Supplementary Note: Sequence Variants of an Antibody Fv Modeled Against a DIP1984 Family Protein

The target is a DIP1984 family protein from an unclassified Paenibacillus, and the binder is an antibody Fv. All structures and all changes in binding described here are computed; none has been measured.

Target sequence: MKFAEALVNRSDLTRKIAQLKQRLERVVKVQEGEEPPEQPEALLQELERAVNEQTILIRVINRSPMR

Starting binder, VH then VL: VH: EVQLVESGGGLVQPGGSLRLSCAASGFNVLFQEMHWVRQAPGKGLEWVAATFAILDSTTYADSVKGRFTISADTSKNTAYLQMNSLRAEDTAVYYCARFALFPKRAYDYWGQGTLVTVSS VL: DIQMTQSPSSLSASVGDRVTITCRASQSIYSYLAWYQQKPGKAPKLLIYSASSLESGVPSRFSGSRSGTDFTLTISSLQPEDFATYYCQQSRGKPTFGQGTKVEIK

Structure prediction before any mutation:
Amino acid sequence: MKFAEALVNRSDLTRKIAQLKQRLERVVKVQEGEEPPEQPEALLQELERAVNEQTILIRVINRSPMR
Amino acid sequence: EVQLVESGGGLVQPGGSLRLSCAASGFNVLFQEMHWVRQAPGKGLEWVAATFAILDSTTYADSVKGRFTISADTSKNTAYLQMNSLRAEDTAVYYCARFALFPKRAYDYWGQGTLVTVSS
Amino acid sequence: DIQMTQSPSSLSASVGDRVTITCRASQSIYSYLAWYQQKPGKAPKLLIYSASSLESGVPSRFSGSRSGTDFTLTISSLQPEDFATYYCQQSRGKPTFGQGTKVEIK
Repeated sequence: MKFAEALVNRSDLTRKIAQLKQRLERVVKVQEGEEPPEQPEALLQELERAVNEQTILIRVINRSPMR
Repeated sequence: EVQLVESGGGLVQPGGSLRLSCAASGFNVLFQEMHWVRQAPGKGLEWVAATFAILDSTTYADSVKGRFTISADTSKNTAYLQMNSLRAEDTAVYYCARFALFPKRAYDYWGQGTLVTVSS
Repeated sequence: DIQMTQSPSSLSASVGDRVTITCRASQSIYSYLAWYQQKPGKAPKLLIYSASSLESGVPSRFSGSRSGTDFTLTISSLQPEDFATYYCQQSRGKPTFGQGTKVEIK
């Protein structure tokens, strides 16, 4: 993976993680205030996968920056 | 295998401080709600505090607000309870528990507990 | 905060008896209620979550039910290992527990 491509992928993944966190926060608030429509286990699993992928990309960027 | 191991309990004088640790294994603390629940000798269970590290969220029982701080160090997979300005009524066994937010909304794993005694 | 009123505070029963423990919530908690068993010197153990769902590894003699804000734990045929203290816990808001029910040998 080229360095420039890794930077773009990290940026996209950071936005995805932020979006997933917002969705999780809304689901948690809905469950406190009213009966929840569904169980968001898949949402939490997707967030975990995205965070793990981000960790890998950060290692790639730090290993090969601008050489 | 999920395990939770508390440590840091002991005898302390009123007004003193203790820090409890909860070392987790078999899951990532970052993605789970971690709670402290205490039980005074011969009494029932009382929730103390919760943290959800991925959301940077903390909540506290009214009885401990301003005195206790829950935190997590995700690099050590460990939750903490910093207890300041301790009072005799804080004497209890303190349990660390994982709260399975989805689908259970319940404490599915508990540590063995650590005893905190606040006495002159 | 949501208060959980658990009854009875204690009961005496014989092996083989049907045991019923109740919790009432001070406001609606939907089905966000769990039941725990605790033996002396041990941590609580999850029995029932979501009012009526049986936790993995828990014997089928344990069951839970809901009617509005009233929740019931039933042990259909009490066994020697079931003598313990039982707690309900709501998880709609900040967690709160019932005061516990001690089940003792008769």

Binder residues carry the prefix H: (heavy) or L: (light), numbered sequentially along each chain; residues without a prefix belong to the target. The modeled site has two helical stretches, one with K21, L24 and E25, the other running from P40 to V51 with L44 and L47, joined by a loop (V28 to Q39) rich in glutamate. In the starting model, H:F31, H:F52, H:I54 and H:L55 cover the helices, H:F102 and H:R105 meet the loop and P40, and L:Y30, L:Y32 and L:R92 contact the loop. Each variant below is compared with the best design so far.

1. The first mutation is H:F31→H, in CDR-H1. Once this variant is considered, binding to the target is expected to decrease relative to the starting design, which is retained. H:F31 packs against L47, E48 and V51. The model does not place H31 reliably, so its new contacts cannot be read. A likely reason is that histidine, smaller and more polar than phenylalanine, suits the apolar L47 and V51 less well.

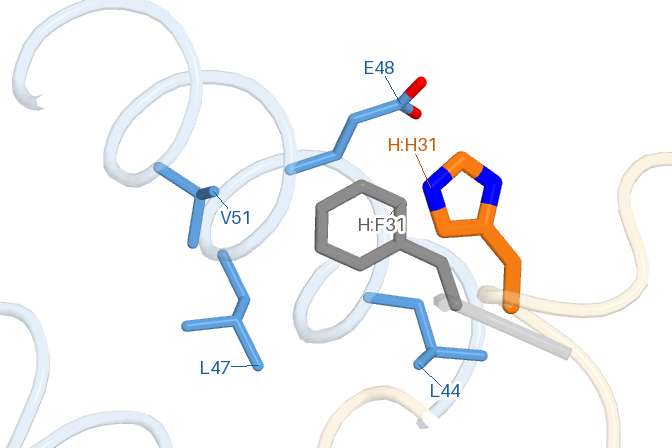
Close-up of H:F31→H with target residues L44, L47, E48 and V51; the old side chain is gray, the new one orange and the target blue. Throughout, dashed lines are the polar contacts of just the one model drawn; the text counts only contacts that most of the models share.

2. The next mutation is H:R105→L, in CDR-H3. Carrying it, the complex is predicted to be more stable than the best design so far, and the variant takes that place. H:R105 packs on Q31 and hydrogen-bonds to it; H:L105 only grazes that residue. Elsewhere, H:F31 and H:F52 both reach L44, and L:R66 forms a salt bridge with E34. The gain may therefore come from these neighbors rather than from L105 itself.

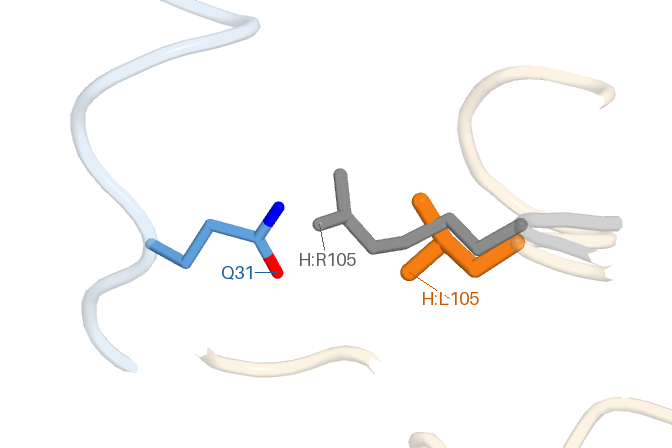
Close-up of H:R105→L with target residue Q31.

3. Three mutations are combined: H:I54→G and H:L55→V in CDR-H2, and H:F102→W in CDR-H3. As a variant of the best design so far, this is predicted to be a far weaker binder, and it is set aside. H:I54 packs on K21 and L47, H:L55 on K21, L24 and E25, and H:F102 on E35, P36 and P40. None of the replacements is placed with confidence. Glycine and valine offer less apolar surface, which may contribute, but the combination cannot apportion the loss.

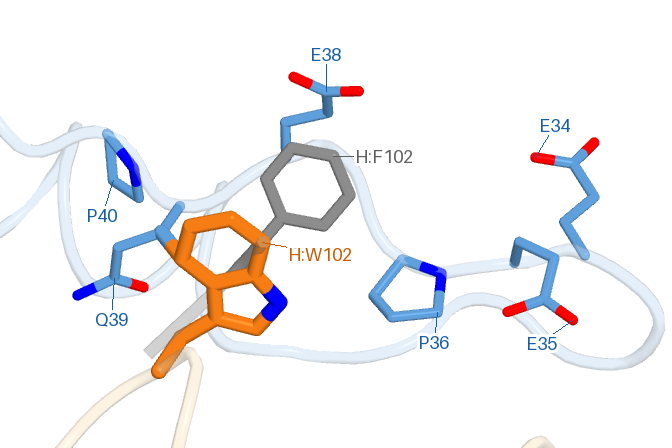
Close-up of H:F102→W with target residues E34, E35, P36, E38, Q39 and P40.

4. H:L55→P tests one CDR-H2 position alone. After this mutation, the predicted affinity for the target is far lower, so the previous design stands. H:L55 lies against L24 and its neighbors K21 and E25; the pose of P55 is unreliable. Proline is both smaller than leucine and restrictive to the backbone, so it may cost apolar contact and disturb the loop.

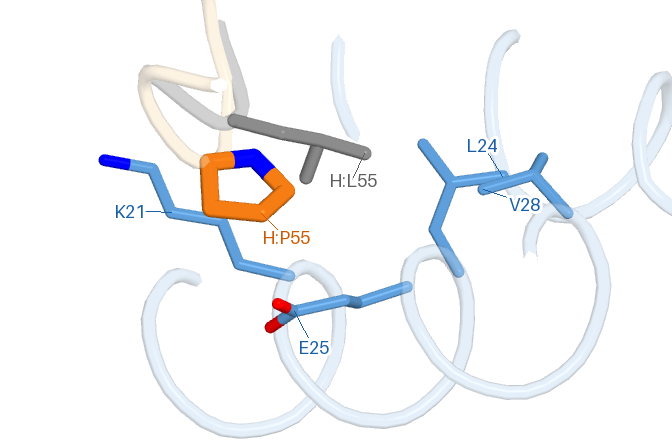
Close-up of H:L55→P, laid onto the earlier design's pose, with target residues K21, L24, E25 and V28.

5. Here H:F52→Y in CDR-H2 joins L:S31→R in CDR-L1 and L:R92→T in CDR-L3. If these are introduced into the binder, binding to the target is predicted to weaken; the variant is not carried forward. H:F52 packs on L24 and L44, whereas Y52 keeps only L24. L:R31, like the serine before it, has no steady target contact, and L:T92 packs on E32 where R92 only brushed Q31. H:L105 and L:Y32 gain V30, but L:Y30 loses its packing on E34 and its hydrogen bond to the backbone of G33, and the L:R66 salt bridge with E34 disappears. These losses may outweigh the gains, though no single mutation can be blamed.

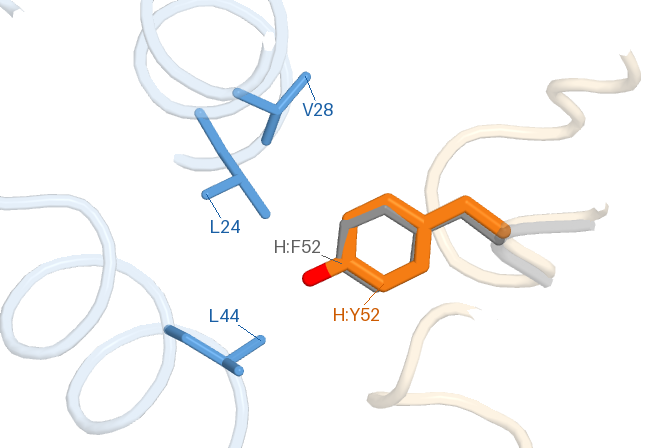
Close-up of H:F52→Y with target residues L24, V28 and L44.

6. The single mutation L:Y32→T falls in CDR-L1. When it is modeled, the complex with the target is predicted to be essentially unaffected, and the earlier design is kept. L:Y32 packs on Q31 and hydrogen-bonds to the backbone of G33; T32 makes no steady contact. Meanwhile L:R92 gains hydrogen bonds to the backbone of Q31 and G33, which may compensate for the lost tyrosine.

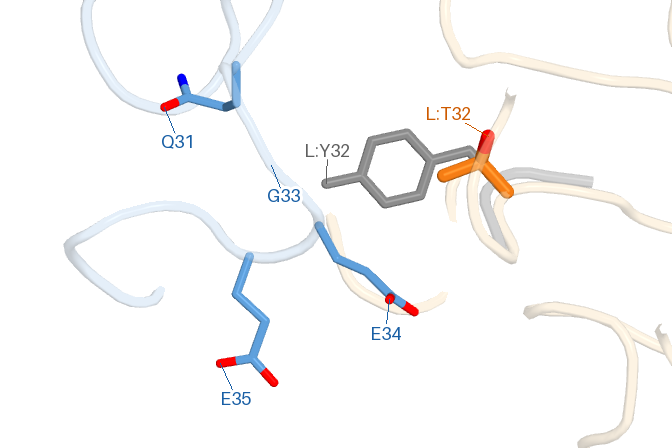
Close-up of L:Y32→T with target residues Q31, G33, E34 and E35.

7. This variant combines H:F52→W and H:L55→Y in CDR-H2 with L:Y32→R in CDR-L1. Once it is considered, binding to the target is expected to decrease greatly relative to the best design so far, which remains in place. The originals pack on L24 and L44 (H:F52), on K21, L24 and E25 (H:L55), and on Q31 (L:Y32). All three replacements lack a trustworthy placement. The two larger aromatic rings may crowd the L24 region, but the model cannot confirm this.

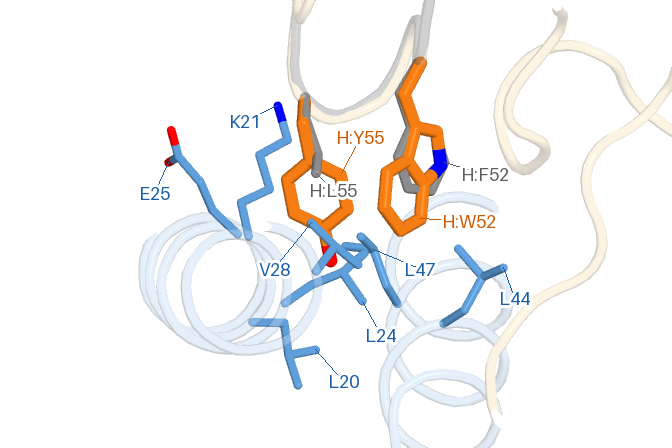
Close-up of H:L55→Y and H:F52→W, laid onto the earlier design's pose, with target residues L20, K21, L24, E25, V28, L44 and L47.

8. H:L105→F returns to CDR-H3. Carrying this mutation, the complex is predicted to be less stable than the best design so far, and the leucine is retained. H:F105 packs on V30, where L105 only lightly meets Q31. H:F52 also gains V28 and H:F102 gains Q39, while H:F31 exchanges L44 for L47 and L:Y30 loses its hydrogen bond to the backbone of G33. The contact changes are mixed and do not clearly explain the result.

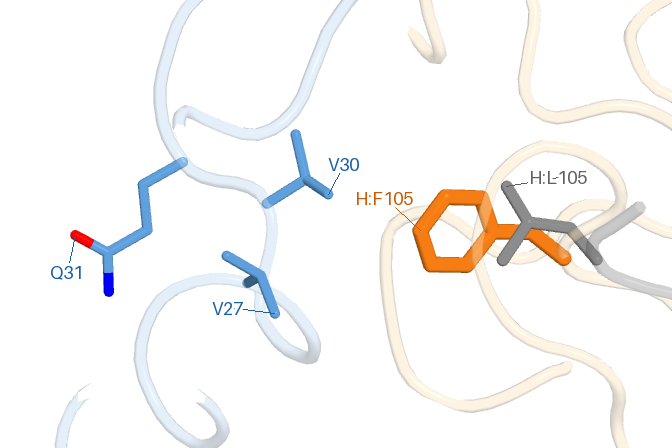
Close-up of H:L105→F with target residues V27, V30 and Q31.

9. H:I54→T in CDR-H2 is combined with H:L101→F and H:F102→W in CDR-H3. As a variant of the best design so far, this is predicted to be a much weaker binder, and it is dropped. H:T54 has only slight contact with K21, L24 and L47, whereas I54 packs on K21 and L47. H:F101 keeps V28 and P40 and adds L44; W102 keeps E35, P36 and P40, adds Q39 and hydrogen-bonds to the backbone of E34. H:F31 trades L44 for L47, and H:L55 loses L24. Weaker apolar packing in CDR-H2 may matter, but the mutations are not separated.

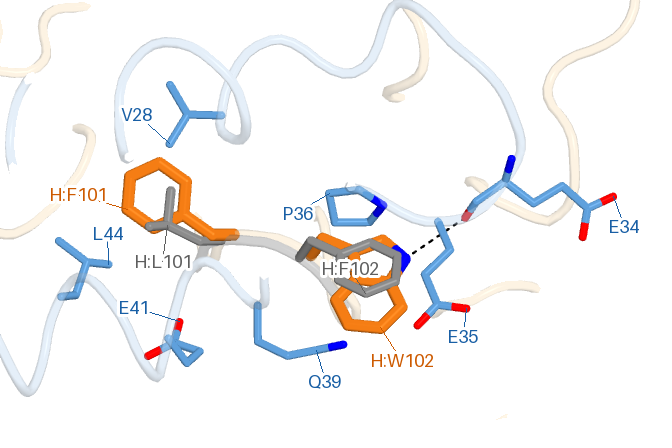
Close-up of H:F102→W and H:L101→F with target residues V28, E34, E35, P36, Q39, E41 and L44.

10. The mutations are H:F52→M in CDR-H2, H:P103→N in CDR-H3 and L:R92→Y in CDR-L3. After them, the predicted affinity for the target is far lower, and the earlier design continues. H:F52 packs on L24 and L44, H:P103 has no steady target contact, and L:R92 lightly meets Q31. No replacement is confidently placed, so the contacts cannot show which change is responsible.

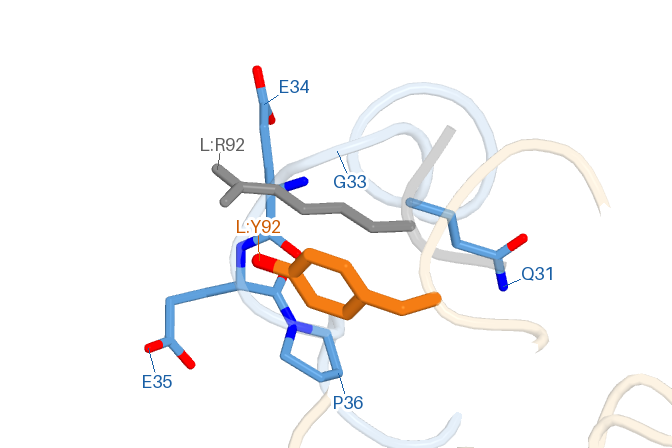
Close-up of L:R92→Y with target residues Q31, G33, E34, E35 and P36.

11. H:I54→V is a single, conservative mutation in CDR-H2. If it is introduced into the binder, predicted binding to the target stays about the same, and isoleucine is kept. H:I54 packs on K21 and L47; V54 retains L47 only. Both side chains are branched and apolar, which probably preserves the important part of the contact.

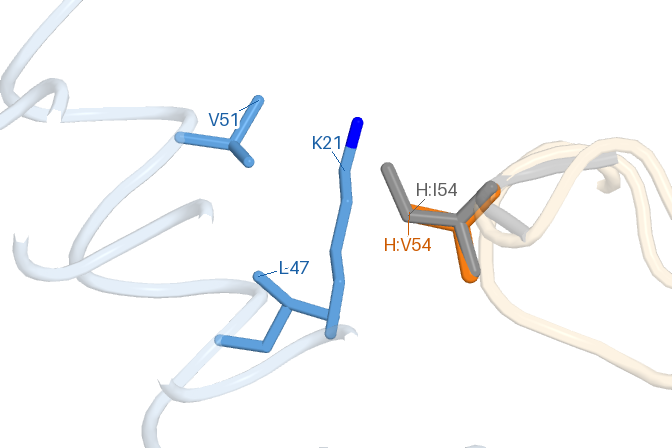
Close-up of H:I54→V with target residues K21, L47 and V51.

12. H:F31→W revisits CDR-H1. When this mutation is modeled, the complex with the target is predicted to be stabilized, and the variant becomes the best design so far. H:F31 packs on L44, E48 and V51; W31 keeps all three and adds L47. H:F52 also gains V28, and L:R92 hydrogen-bonds to the backbone of Q31 through both its side chain and its own backbone. Tryptophan's larger aromatic surface probably suits this leucine-rich helix.

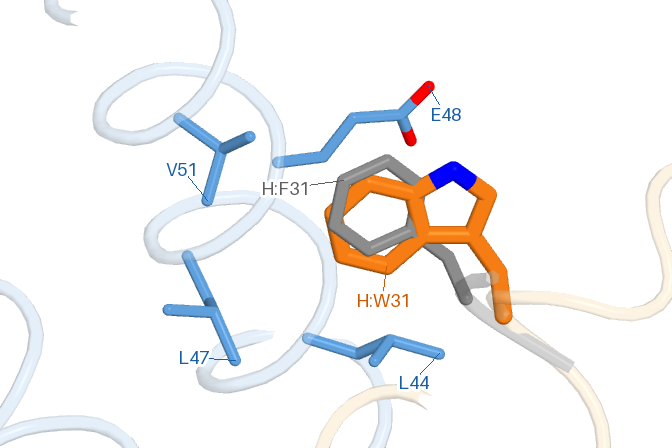
Close-up of H:F31→W with target residues L44, L47, E48 and V51.

13. H:L101→I in CDR-H3 is joined by L:S31→G and L:Y32→F in CDR-L1. Once this variant is considered, binding to the target is expected to decrease greatly relative to the best design so far, which is retained. H:L101 packs on V28 and P40, L:S31 grazes E34, and L:Y32 packs on Q31 and hydrogen-bonds to the backbone of G33 and E34. The new side chains have no reliable pose. Phenylalanine lacks the hydroxyl needed for tyrosine's hydrogen bonds, but its share of the loss is unknown.

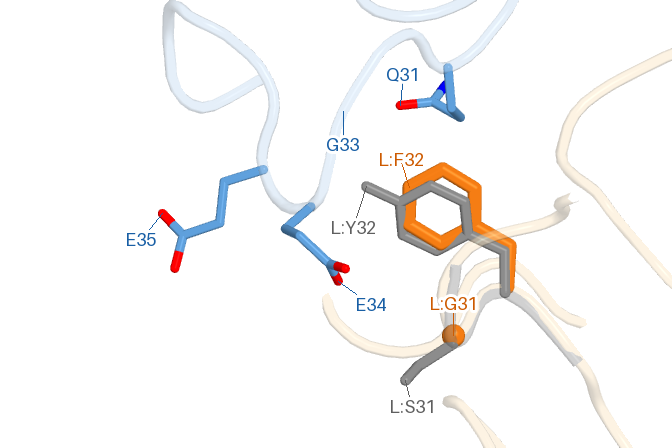
Close-up of L:Y32→F and L:S31→G, laid onto the earlier design's pose, with target residues Q31, G33, E34 and E35.

14. The mutations are H:E33→Q in CDR-H1, H:F102→Y in CDR-H3 and L:G93→T in CDR-L3. Carrying them, the complex is predicted to be more stable than the best design so far, and the variant replaces it. H:Q33 touches V28 as lightly as E33 did, and Y102 packs on the same E35, P36 and P40 as F102. L:T93 makes slight new contact with K29 and V30. H:T59 gains K29, while H:L101 exchanges V28 for E41 and L44. Removing a negative charge near a glutamate-rich loop may help, but the three effects cannot be separated.

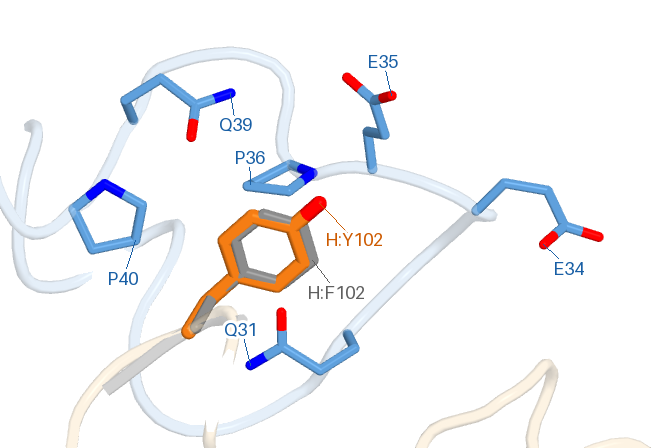
Close-up of H:F102→Y with target residues Q31, E34, E35, P36, Q39 and P40.

15. H:W31→Y in CDR-H1, H:Y102→H in CDR-H3 and L:Y30→L in CDR-L1 are combined. As a variant of the best design so far, this is predicted to be a weaker binder, and it is not adopted. H:Y31 keeps L44 and E48 but loses L47 and V51. H:H102 loses E35, keeps P36 and P40, and hydrogen-bonds to the backbone of E34. L:L30 loses E32 but keeps G33 and E34. L:R92 gains a hydrogen bond to the backbone of E32, while H:I54 loses its backbone hydrogen bond to K21 and H:T59 loses K29. The reduced packing at H:31 is a plausible contributor, not an isolated cause.

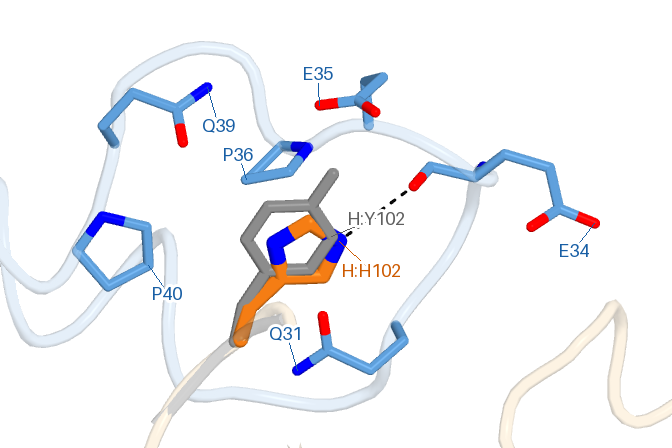
Close-up of H:Y102→H with target residues Q31, E34, E35, P36, Q39 and P40.

16. H:Y102→Q changes CDR-H3 alone. After this mutation, the predicted affinity for the target is far lower, and tyrosine stays. H:Q102 keeps P36 and P40 and hydrogen-bonds to Q31, but loses E35. H:L101 regains V28 but loses E41, and H:T59 loses K29. The new hydrogen bond evidently does not compensate in the model, perhaps because glutamine lacks tyrosine's aromatic surface.

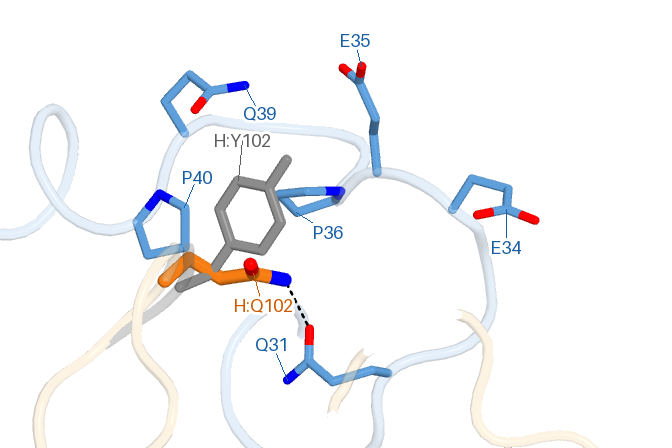
Close-up of H:Y102→Q with target residues Q31, E34, E35, P36, Q39 and P40.

The overall best design is variant 14, which carries H:F31→W, H:E33→Q, H:F102→Y, H:R105→L and L:G93→T relative to the start. It is predicted to bind far better than the starting design.

Final binder, VH then VL: VH: EVQLVESGGGLVQPGGSLRLSCAASGFNVLWQQMHWVRQAPGKGLEWVAATFAILDSTTYADSVKGRFTISADTSKNTAYLQMNSLRAEDTAVYYCARFALYPKLAYDYWGQGTLVTVSS VL: DIQMTQSPSSLSASVGDRVTITCRASQSIYSYLAWYQQKPGKAPKLLIYSASSLESGVPSRFSGSRSGTDFTLTISSLQPEDFATYYCQQSRTKPTFGQGTKVEIK

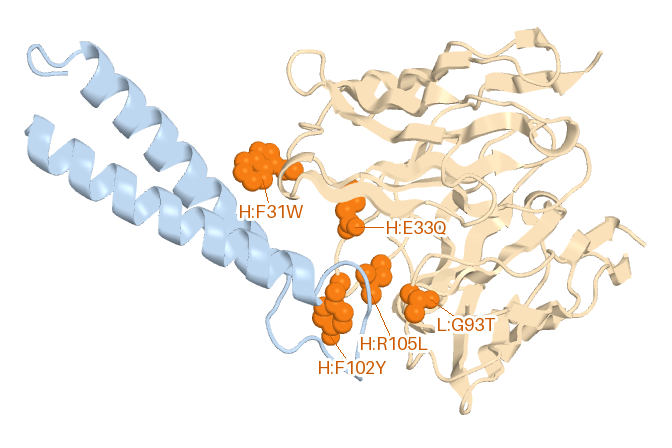
The whole final complex, with the target pale blue, the binder pale orange and the side chains that differ from the start shown as orange spheres.

What this target wants from a binder, as far as the predictions go, is an apolar heavy-chain surface over its helices. At H:31 they favor a large aromatic, tryptophan above phenylalanine, against L44, L47 and V51; histidine is disfavored, and tyrosine appears only in a weaker combination. H:54 favors a branched apolar side chain, with isoleucine and valine nearly equivalent. H:55 favors leucine and clearly disfavors proline. Phenylalanine is the safest choice at H:52, although its replacements were tested only alongside other mutations.

Around the loop and P40, H:102 favors an aromatic side chain. Tyrosine belongs to the best combination and glutamine is strongly disfavored, while tryptophan and histidine occur only in losing combinations. H:105 favors leucine over both arginine and phenylalanine. In the light chain, L:Y30, L:Y32 and L:R92 contact the loop, often through its backbone, but L:Y32 tolerates threonine, so its contacts seem replaceable. The predictions advise against trading apolar packing on the helices for polarity, and against assuming that a bulkier side chain or an extra hydrogen bond will improve binding.